A cysteine sits partway along a helix of the plasmid stabilization protein from Planctomycetia, flanked by leucines and glutamates that mix hydrophobic surface with negative charge. This protein was the target for a nanobody, which was mutated in successive steps.

Target sequence: MKPTTLHEDAEAELCQALEYYAGQRPGLDGEFRREFEEALKRIRENPLTYAVEDDDGVRYCPLRRFPYTLVYVDLNDCVWVAAMAHQHRRPRYWAIRRPSV

Starting nanobody sequence: QVQLQESGGGSVQAGGSLRLSCVASGSGVSISFADWYRQAPGKQRELVAGILSTGATSYGDFVKGRFTISRDNAKNTVYLQMDSLKPEDTAVYYCAAWVRLSRGGLPLYWGHGTQVTVSS

Predicted complex (target, then binder):
């Protein structure tokens, strides 16, 4: 099973979402974190679970109960998460992001 | 190579306390955010607590005030203080952390686990 890695801006987006939900209701951030971890497990165990929708290799794993999507790429050596994208952000706002070398 | 190593497990009577540590080893690395998981025999692994790079924390419902996650960034260490322990807390506890590498990237690593046993 190959490793999973996040772009640092995806990390920032995850942290912002968790802080937001912690402020909304006790325990809601825990529910968000659990869904994130379950989604991450799905794409780590089978990166091909979600189809490429454009000809750029990018795949989209939506969370079930939250308006967020894991934007990721199945690379040779890792599953790279480019974004934790809120559904109201501009489409492809993460497209400039690149994996670290 | 980066490795996560848990320590601090052991046996304790119900009502007692333990402090788990998870240390990230490696040159030029730092923990971004981390979680503690546990797995009892015959059960699925479950999230116990998480801590973000900002220091913000979250906990599984069963924890409710008994455990505290914290971090010491200078030591690349994440802690789980476990108070008011119950027999149902008996499990192997695992650290999972997203670790920033000096050459870039934020890969996820898992520790090997540390046993916690709580006697009645």
């Amino acid at each position: 099973m190959k490793p999973t890695t996040l772009h640092e801006d995806a990390e920032a987006e995850l942290c912002q979402a968790l802080e937001y939900y912690a402020g909304q209701r006790p325990g809601l951030d825990g529910e968000f974190r659990r869904e994130f971890e379950e989604a991450l497990k799905r794409i780590r165990e089978n990166p091909l679970t979600y189809a490429v929708e454009d000809d750029d290799g990018v795949r989209y794993c939506p969370l079930r109960r939250f308006p967020y999507t894991l934007v990721y790429v199945d690379l040779n050596d890792c599953v790279w998460v480019a974004a934790m994208a809120h559904q109201h952000r501009r489409p492809r706002y993460w497209a400039i992001r690149r994996p670290s070398v | 190579q980066v490795q996560l190593q848990e320590s601090g497990g052991g046996s304790v009577q119900a009502g007692g306390s333990l402090r788990l540590s998870c240390v990230a080893s490696g040159s030029g690395v730092s923990i971004s955010f981390a979680d503690w998981y546990r797995q009892a025999p015959g059960k699925q692994r479950e999230l116990v607590a998480g801590i973000l790079s900002t220091g913000a924390t979250s906990y599984g419902d069963f924890v409710k005030g008994r455990f505290t996650i914290s971090r010491d960034n200078a030591k690349n260490t994440v802690y789980l203080q476990m108070d008011s322990l119950k027999p149902e807390d008996t499990a192997v506890y695992y650290c999972a952390a997203w670790v920033r590498l000096s050459r870039g990237g934020l890969p996820l690593y898992w520790g090997h686990g540390t046993q916690v046993t709580v006697s009645s």

All structures and outcomes came from computation and interface scoring, with no experiment behind them. Nanobody residues are numbered sequentially along the chain, not by an antibody scheme, and CDR1 to CDR3 are its binding loops. The starting nanobody, which had no reliably modelled binding position, served as the first lead.

## Mutant 1: Ser32, Arg103 and Pro107

The first mutant changed Ser32 to Glu in CDR1, and Arg103 to Gln and Pro107 to Gly in CDR3. None of the old residues had a defined partner. The mutant was predicted to bind worse and was set aside. It too lacked a dependable pose, so contacts could not explain the result.

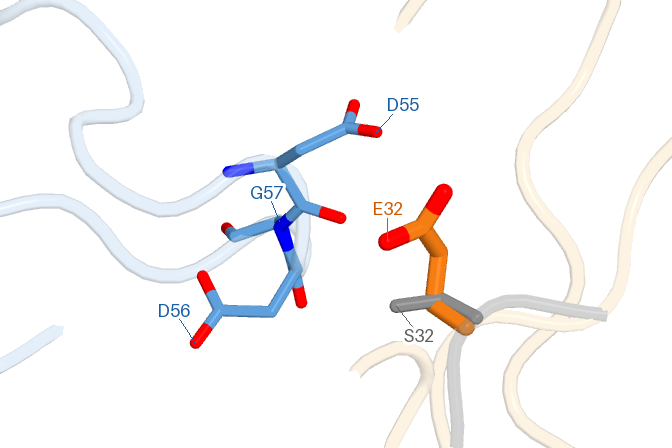
Ser32 to Glu near target Asp55, Asp56 and Gly57, with the old binder laid onto the new pose (old side chain gray, new one orange, target residues blue). These views use one predicted model apiece and draw its polar contacts as dashes; the text goes by what most predictions agree on, which may be fewer bonds.

## Mutant 2: Ala56

In CDR2, Ala56 to Arg replaced another residue with no assignable contacts. This mutant was superior by the score and became the current lead. A credible complex emerged, with Arg56 lying against target Glu19 and Ala22 and forming a salt bridge to Glu19. A long, positively charged side chain probably helped anchor the loop on this acidic helix.

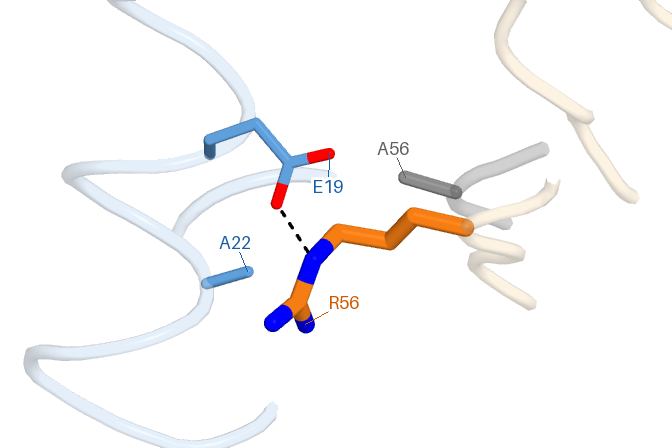
Ala56 to Arg, shown with target Glu19 and Ala22.

## Mutant 3: Thr54

Thr54 to Ser altered a CDR2 residue that hydrogen-bonded to target Glu19. Predicted binding was worse, and threonine stayed. The mutant could not be placed with confidence. Since serine keeps the hydroxyl, threonine's methyl group may have mattered, either for packing or for orienting that hydroxyl.

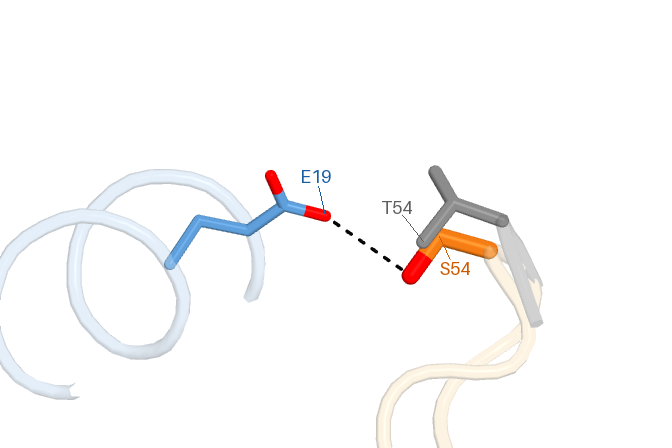
Thr54 to Ser, shown with target Glu19.

## Mutant 4: Leu106

Leu106 to Ser came next. This CDR3 leucine packed against target Leu6 and Glu11, and its backbone hydrogen-bonded to that of Leu6. The mutant was far inferior by the score and was dropped. No convincing pose remained, suggesting that this lead depended on the leucine's packing.

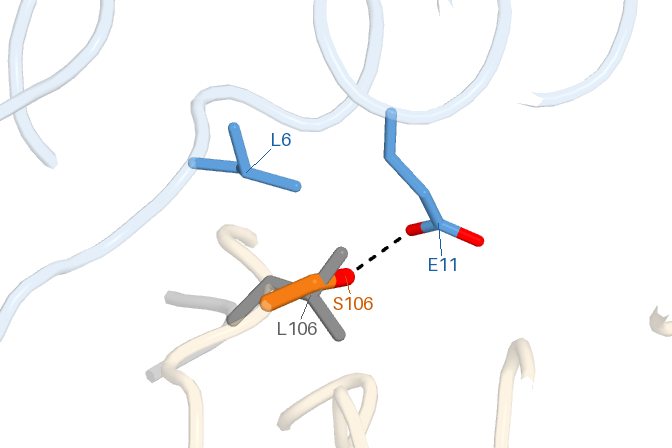
Leu106 to Ser, shown with target Leu6 and Glu11.

## Mutant 5: Gly104 and Leu106

Gly104 to Tyr was paired with Leu106 to Tyr. The glycine only grazed target Ser100, while the leucine lay against target Leu6 and Glu11. The pair was predicted to bind much worse, leaving the lead unchanged. The binding position became uncertain. The rings may have crowded the interface, or CDR3 may have needed glycine's flexibility, but the mutations were not tested separately.

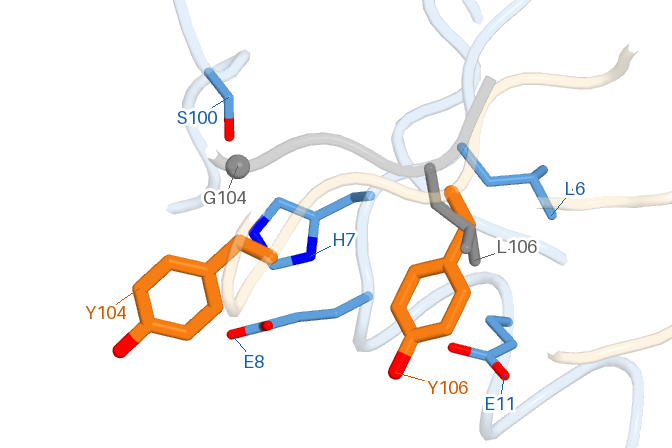
Gly104 to Tyr and Leu106 to Tyr laid onto the earlier pose, with target Leu6, His7, Glu8, Glu11 and Ser100.

## Mutant 6: Asp35 and Leu106

This mutant combined Asp35 to Tyr in CDR1 with Leu106 to Ser. The aspartate had packed against target Arg33 and formed a salt bridge with it, and the leucine still touched target Leu6 and Glu11. Predicted binding was far better, and both mutations entered the current lead.

Tyr35 packed on target Arg33, an arrangement that can suit an aromatic ring and a flat guanidinium group. Ser106 kept the backbone bond to target Leu6 and added a hydrogen bond to Glu11. Binder Arg100 also came against target Glu11, while binder Trp98 left target Thr5. Because Ser106 alone had fared badly, Tyr35 was probably decisive, either by itself or by steadying a pose in which serine was useful.

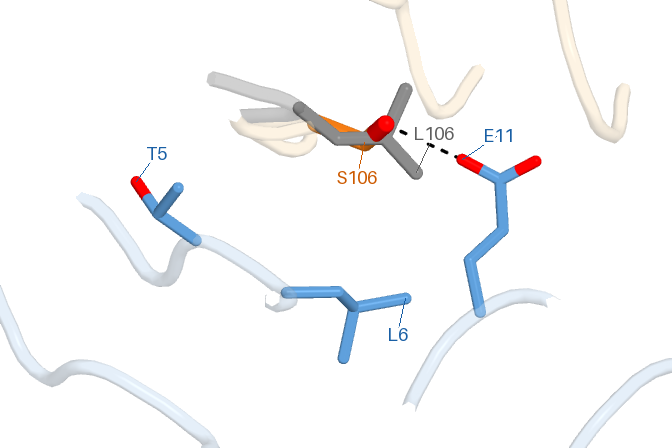
Leu106 to Ser, shown with target Thr5, Leu6 and Glu11.

## Mutant 7: Leu52

Leu52 to Tyr enlarged a CDR2 residue that rested on target Leu18 and Glu19. The mutant proved inferior by the score and was not kept. Tyr52 retained that packing and hydrogen-bonded to target Asp29, as did binder Ser58, and binder Ser106 now packed on target Glu11. However, binder Arg56 lost its salt bridge, and binder Leu108 lost its backbone bond to target Thr4. The ring apparently shifted the nanobody, costing more than the new contacts returned.

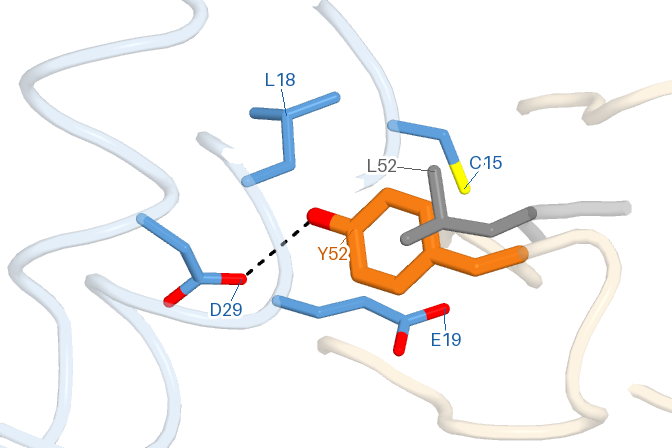
Leu52 to Tyr, shown with target Cys15, Leu18, Glu19 and Asp29.

## Mutant 8: Phe33, Arg56 and Ser106

Phe33 to Tyr, Arg56 to Met and Ser106 to Phe touched every binding loop. Phe33 had covered target Leu14 and Cys15, Arg56 had met target Glu19 and Ala22, and Ser106 had bonded to target Leu6 and Glu11. The combination was predicted to bind far worse and was discarded. It had no trustworthy pose. Removing a charge and a hydroxyl that faced glutamates, or adding a hydroxyl over a hydrophobic patch, could each have contributed.

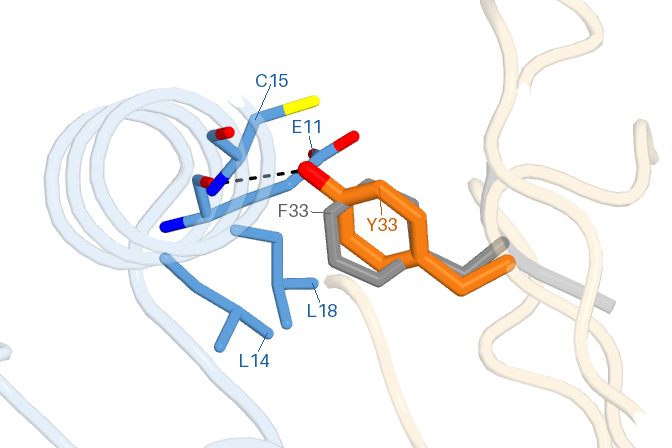
Phe33 to Tyr, shown with target Glu11, Leu14, Cys15 and Leu18.

## Mutant 9: Arg56

Arg56 to Ala restored the starting residue in place of the arginine that spanned target Glu19 and Ala22. By the score it was greatly inferior, so arginine remained. The nanobody still docked, but Ala56 scarcely reached target Glu19. New packing of binder Phe33 on target Glu11 and binder Leu52 on target Cys15 did not compensate. This reversal supported a role for arginine's reach and charge.

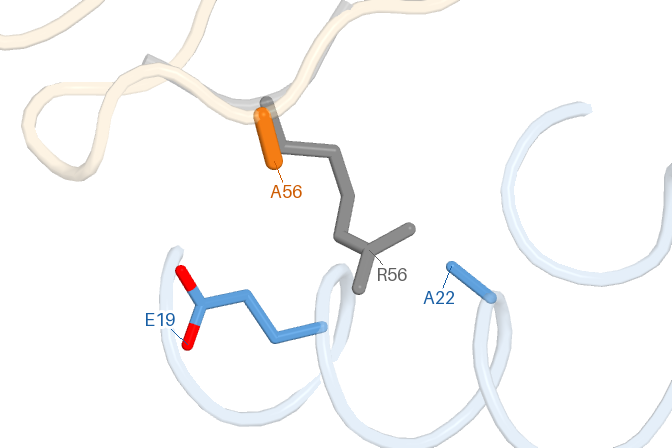
Arg56 to Ala, shown with target Glu19 and Ala22.

## Mutant 10: Ser32

Ser32 to Ala removed a CDR1 hydroxyl that hydrogen-bonded to target Glu11. The mutant was predicted to bind better and took over as the current lead. Ala32 packed against target Glu11, as did binder Phe33, and binder Leu52 reached target Cys15. The latter contacts had also appeared in mutant 9, so they were not a sufficient explanation. A methyl group perhaps fitted the glutamate's carbon chain well, while the lost hydrogen bond, competing with water, had been worth little.

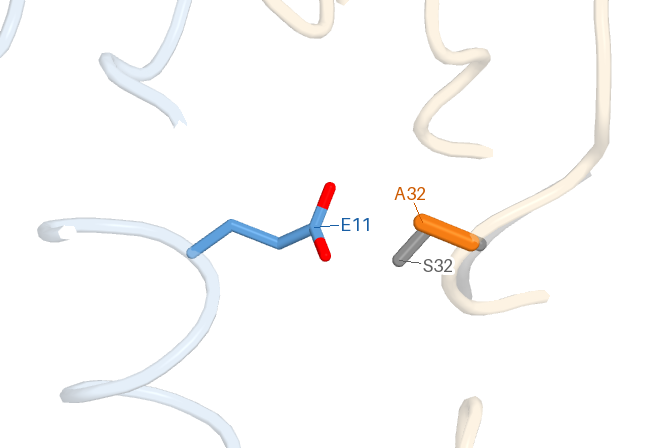
Ser32 to Ala, shown with target Glu11.

## Mutant 11: Thr54

Thr54 to Trp placed an indole where threonine had bonded to target Glu19. Much worse binding was predicted, and the lead stood. The model no longer settled on a pose, plausibly because the ring removed the hydroxyl and was too large for the space beside the helix.

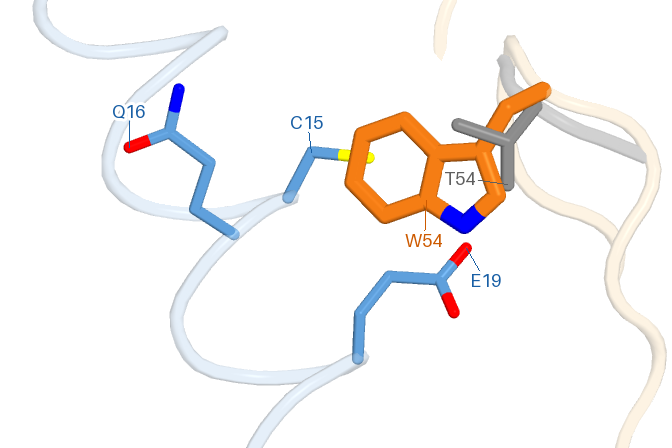
Thr54 to Trp laid onto the earlier pose, with target Cys15, Gln16 and Glu19.

## Mutant 12: Arg56 and Leu108

Arg56 to Asn accompanied Leu108 to Ile in CDR3. The arginine had engaged target Glu19 and Ala22, and the leucine's backbone had bonded to that of target Thr4. This mutant was far inferior by the score and went no further. Asn56 only brushed target Glu19, and Ile108 only brushed target Thr4. The short, neutral asparagine could not form the salt bridge, and isoleucine's branching may have disturbed the backbone pairing, although their shares were unresolved.

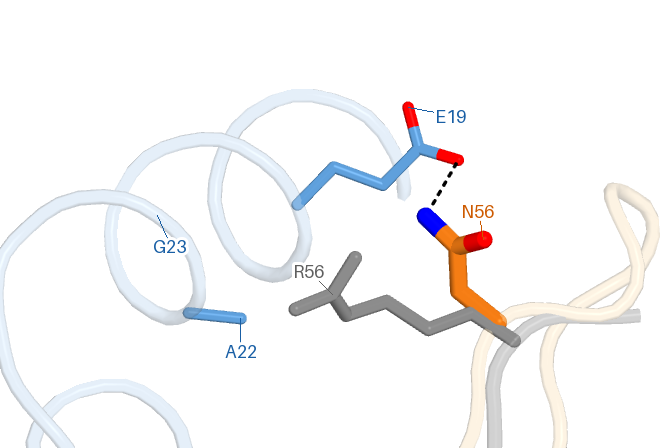
Arg56 to Asn, shown with target Glu19, Ala22 and Gly23.

## Mutant 13: Thr54

Thr54 to Asp exchanged the hydroxyl bonded to target Glu19 for a carboxylate. The mutant was predicted to bind far worse, and threonine was again retained. No reliable complex was found. Aspartate would be expected to repel the glutamate, and with the serine and tryptophan results this suggested a need for both threonine's shape and its hydrogen-bond donor.

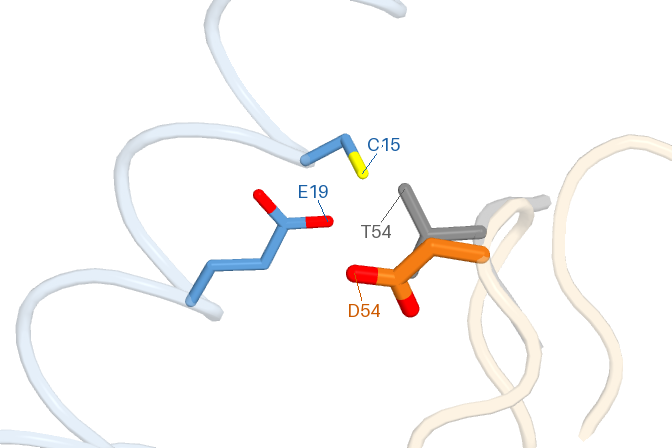
Thr54 to Asp, shown with target Cys15 and Glu19.

## Mutant 14: Val29, Ala32 and Tyr35

CDR1 received Val29 to Ile, Ala32 to Ser and Tyr35 to Asp. Val29 had no consistent partner, whereas Ala32 lay on target Glu11 and Tyr35 on target Arg33. The score placed this mutant far below the current lead, which was kept. Its pose was unresolved. Loss of the tyrosine was a plausible cause in light of mutant 6, but the other mutations could have contributed.

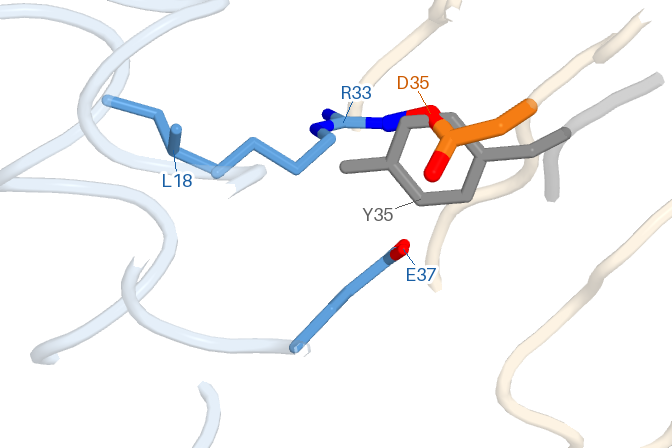
Tyr35 to Asp, shown with target Leu18, Arg33 and Glu37.

## Mutant 15: Pro107 and Leu108

Pro107 to Thr and Leu108 to Ser changed neighbors in CDR3. The proline had packed on target Thr5, and the leucine had paired with the backbone of target Thr4. Predicted binding was much worse, and the pair was rejected.

Thr107 hydrogen-bonded to the backbone of target Thr4, Ser108 bonded to target Glu37, and binder Trp98 gained target Leu14. Meanwhile, binder Phe33, Tyr37 and Leu47 lost their contacts with target Glu11, Glu37 and Arg33, respectively. The new polar bonds seemingly came with a rearrangement that loosened the wider interface.

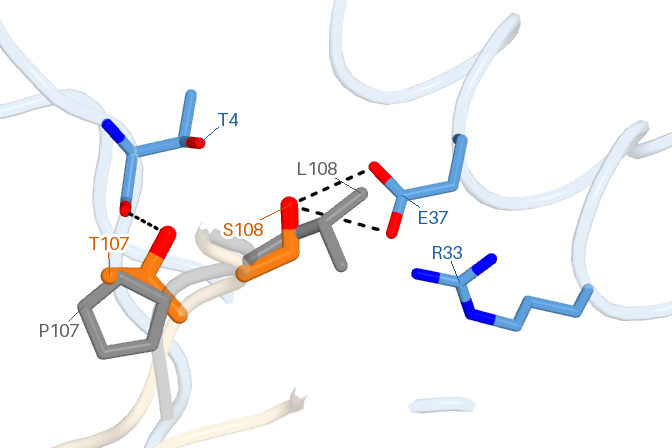
Pro107 to Thr and Leu108 to Ser, with target Thr4, Arg33 and Glu37 and the old binder laid onto the new pose.

## Mutant 16: Leu52 and Trp98

Leu52 to Phe was combined with Trp98 to Tyr in CDR3. The leucine had touched target Cys15, Leu18 and Glu19, while the tryptophan lay among target Thr4, Leu6, Phe36 and Leu40. The mutant was markedly inferior by the score and was not pursued. It could not be docked with confidence. Tyrosine may have filled the hydrophobic patch poorly, and a ring at position 52 had already fared worse once, so either mutation could have been responsible.

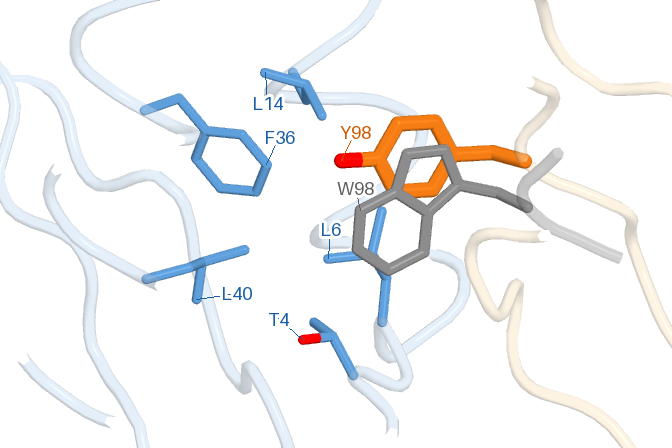
Trp98 to Tyr, shown with target Thr4, Leu6, Leu14, Phe36 and Leu40.

## Mutant 17: Phe33, Leu52 and Pro107

This mutant carried Phe33 to Leu, Leu52 to Ile and Pro107 to Thr. Phe33 had packed on target Glu11, Leu14 and Cys15, Leu52 on target Cys15, Leu18 and Glu19, and Pro107 on target Thr5. It was predicted to bind better and became the current lead.

Leu33 kept target Leu14 and Cys15, Ile52 kept target Leu18 and Glu19, and Thr107 lightly touched target Pro3, Thr4 and Thr5. These sparser contacts did not explain the gain, and no single mutation could be credited. The tolerance of Thr107 here did cast suspicion on Ser108 in mutant 15.

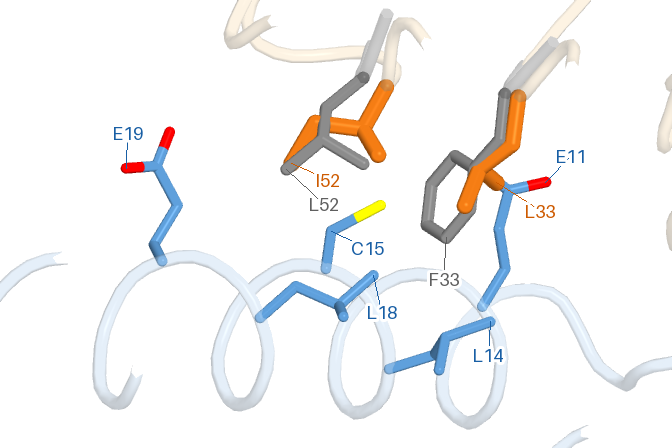
Phe33 to Leu and Leu52 to Ile, shown with target Glu11, Leu14, Cys15, Leu18 and Glu19.

## What the target asks of a binder

Mutant 17 was the best design overall, with a confidently modelled interface and far better predicted binding than the start. It carried the new residues Ala32, Leu33, Tyr35, Ile52, Arg56, Ser106 and Thr107.

Final nanobody sequence: QVQLQESGGGSVQAGGSLRLSCVASGSGVSIALAYWYRQAPGKQRELVAGIISTGRTSYGDFVKGRFTISRDNAKNTVYLQMDSLKPEDTAVYYCAAWVRLSRGGSTLYWGHGTQVTVSS

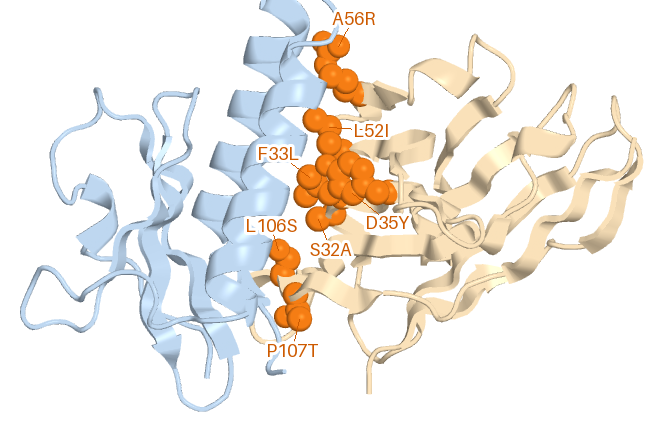
The whole final complex, with the target pale blue, the binder pale orange and side chains that differ from the start as orange spheres.

Along the cysteine-bearing helix, the predictions favored binder Thr54 and Arg56 as hydrogen-bonding and charged partners for target Glu19. Aliphatic Leu33 and Ile52 covered target Leu14, Cys15 and Leu18. Target Glu11 accepted packing from binder Ala32, a salt bridge from Arg100 and a hydrogen bond from Ser106, although that serine was favored only in the presence of Tyr35.

At target Arg33, the preferred design offered the ring of Tyr35 instead of an acid, supported by framework Leu47, with framework Tyr37 bonding to target Glu37. Binder Trp98 filled the patch around target Leu6, Phe36 and Leu40. The backbones of binder Ser106 and Leu108 paired with the target strand at Leu6 and Thr4, while Arg103 and Gly104 made hydrogen bonds to target Ser100 involving the backbone.

The predictions disfavored short or neutral residues at binder position 56, every tested replacement of Thr54, and aromatic rings at position 52. Changes to Gly104, Trp98 and Leu108 also fared poorly, though only in combinations. Above all, they disfavored new polar contacts that came at the expense of the Glu19 salt bridge or the strand pairing.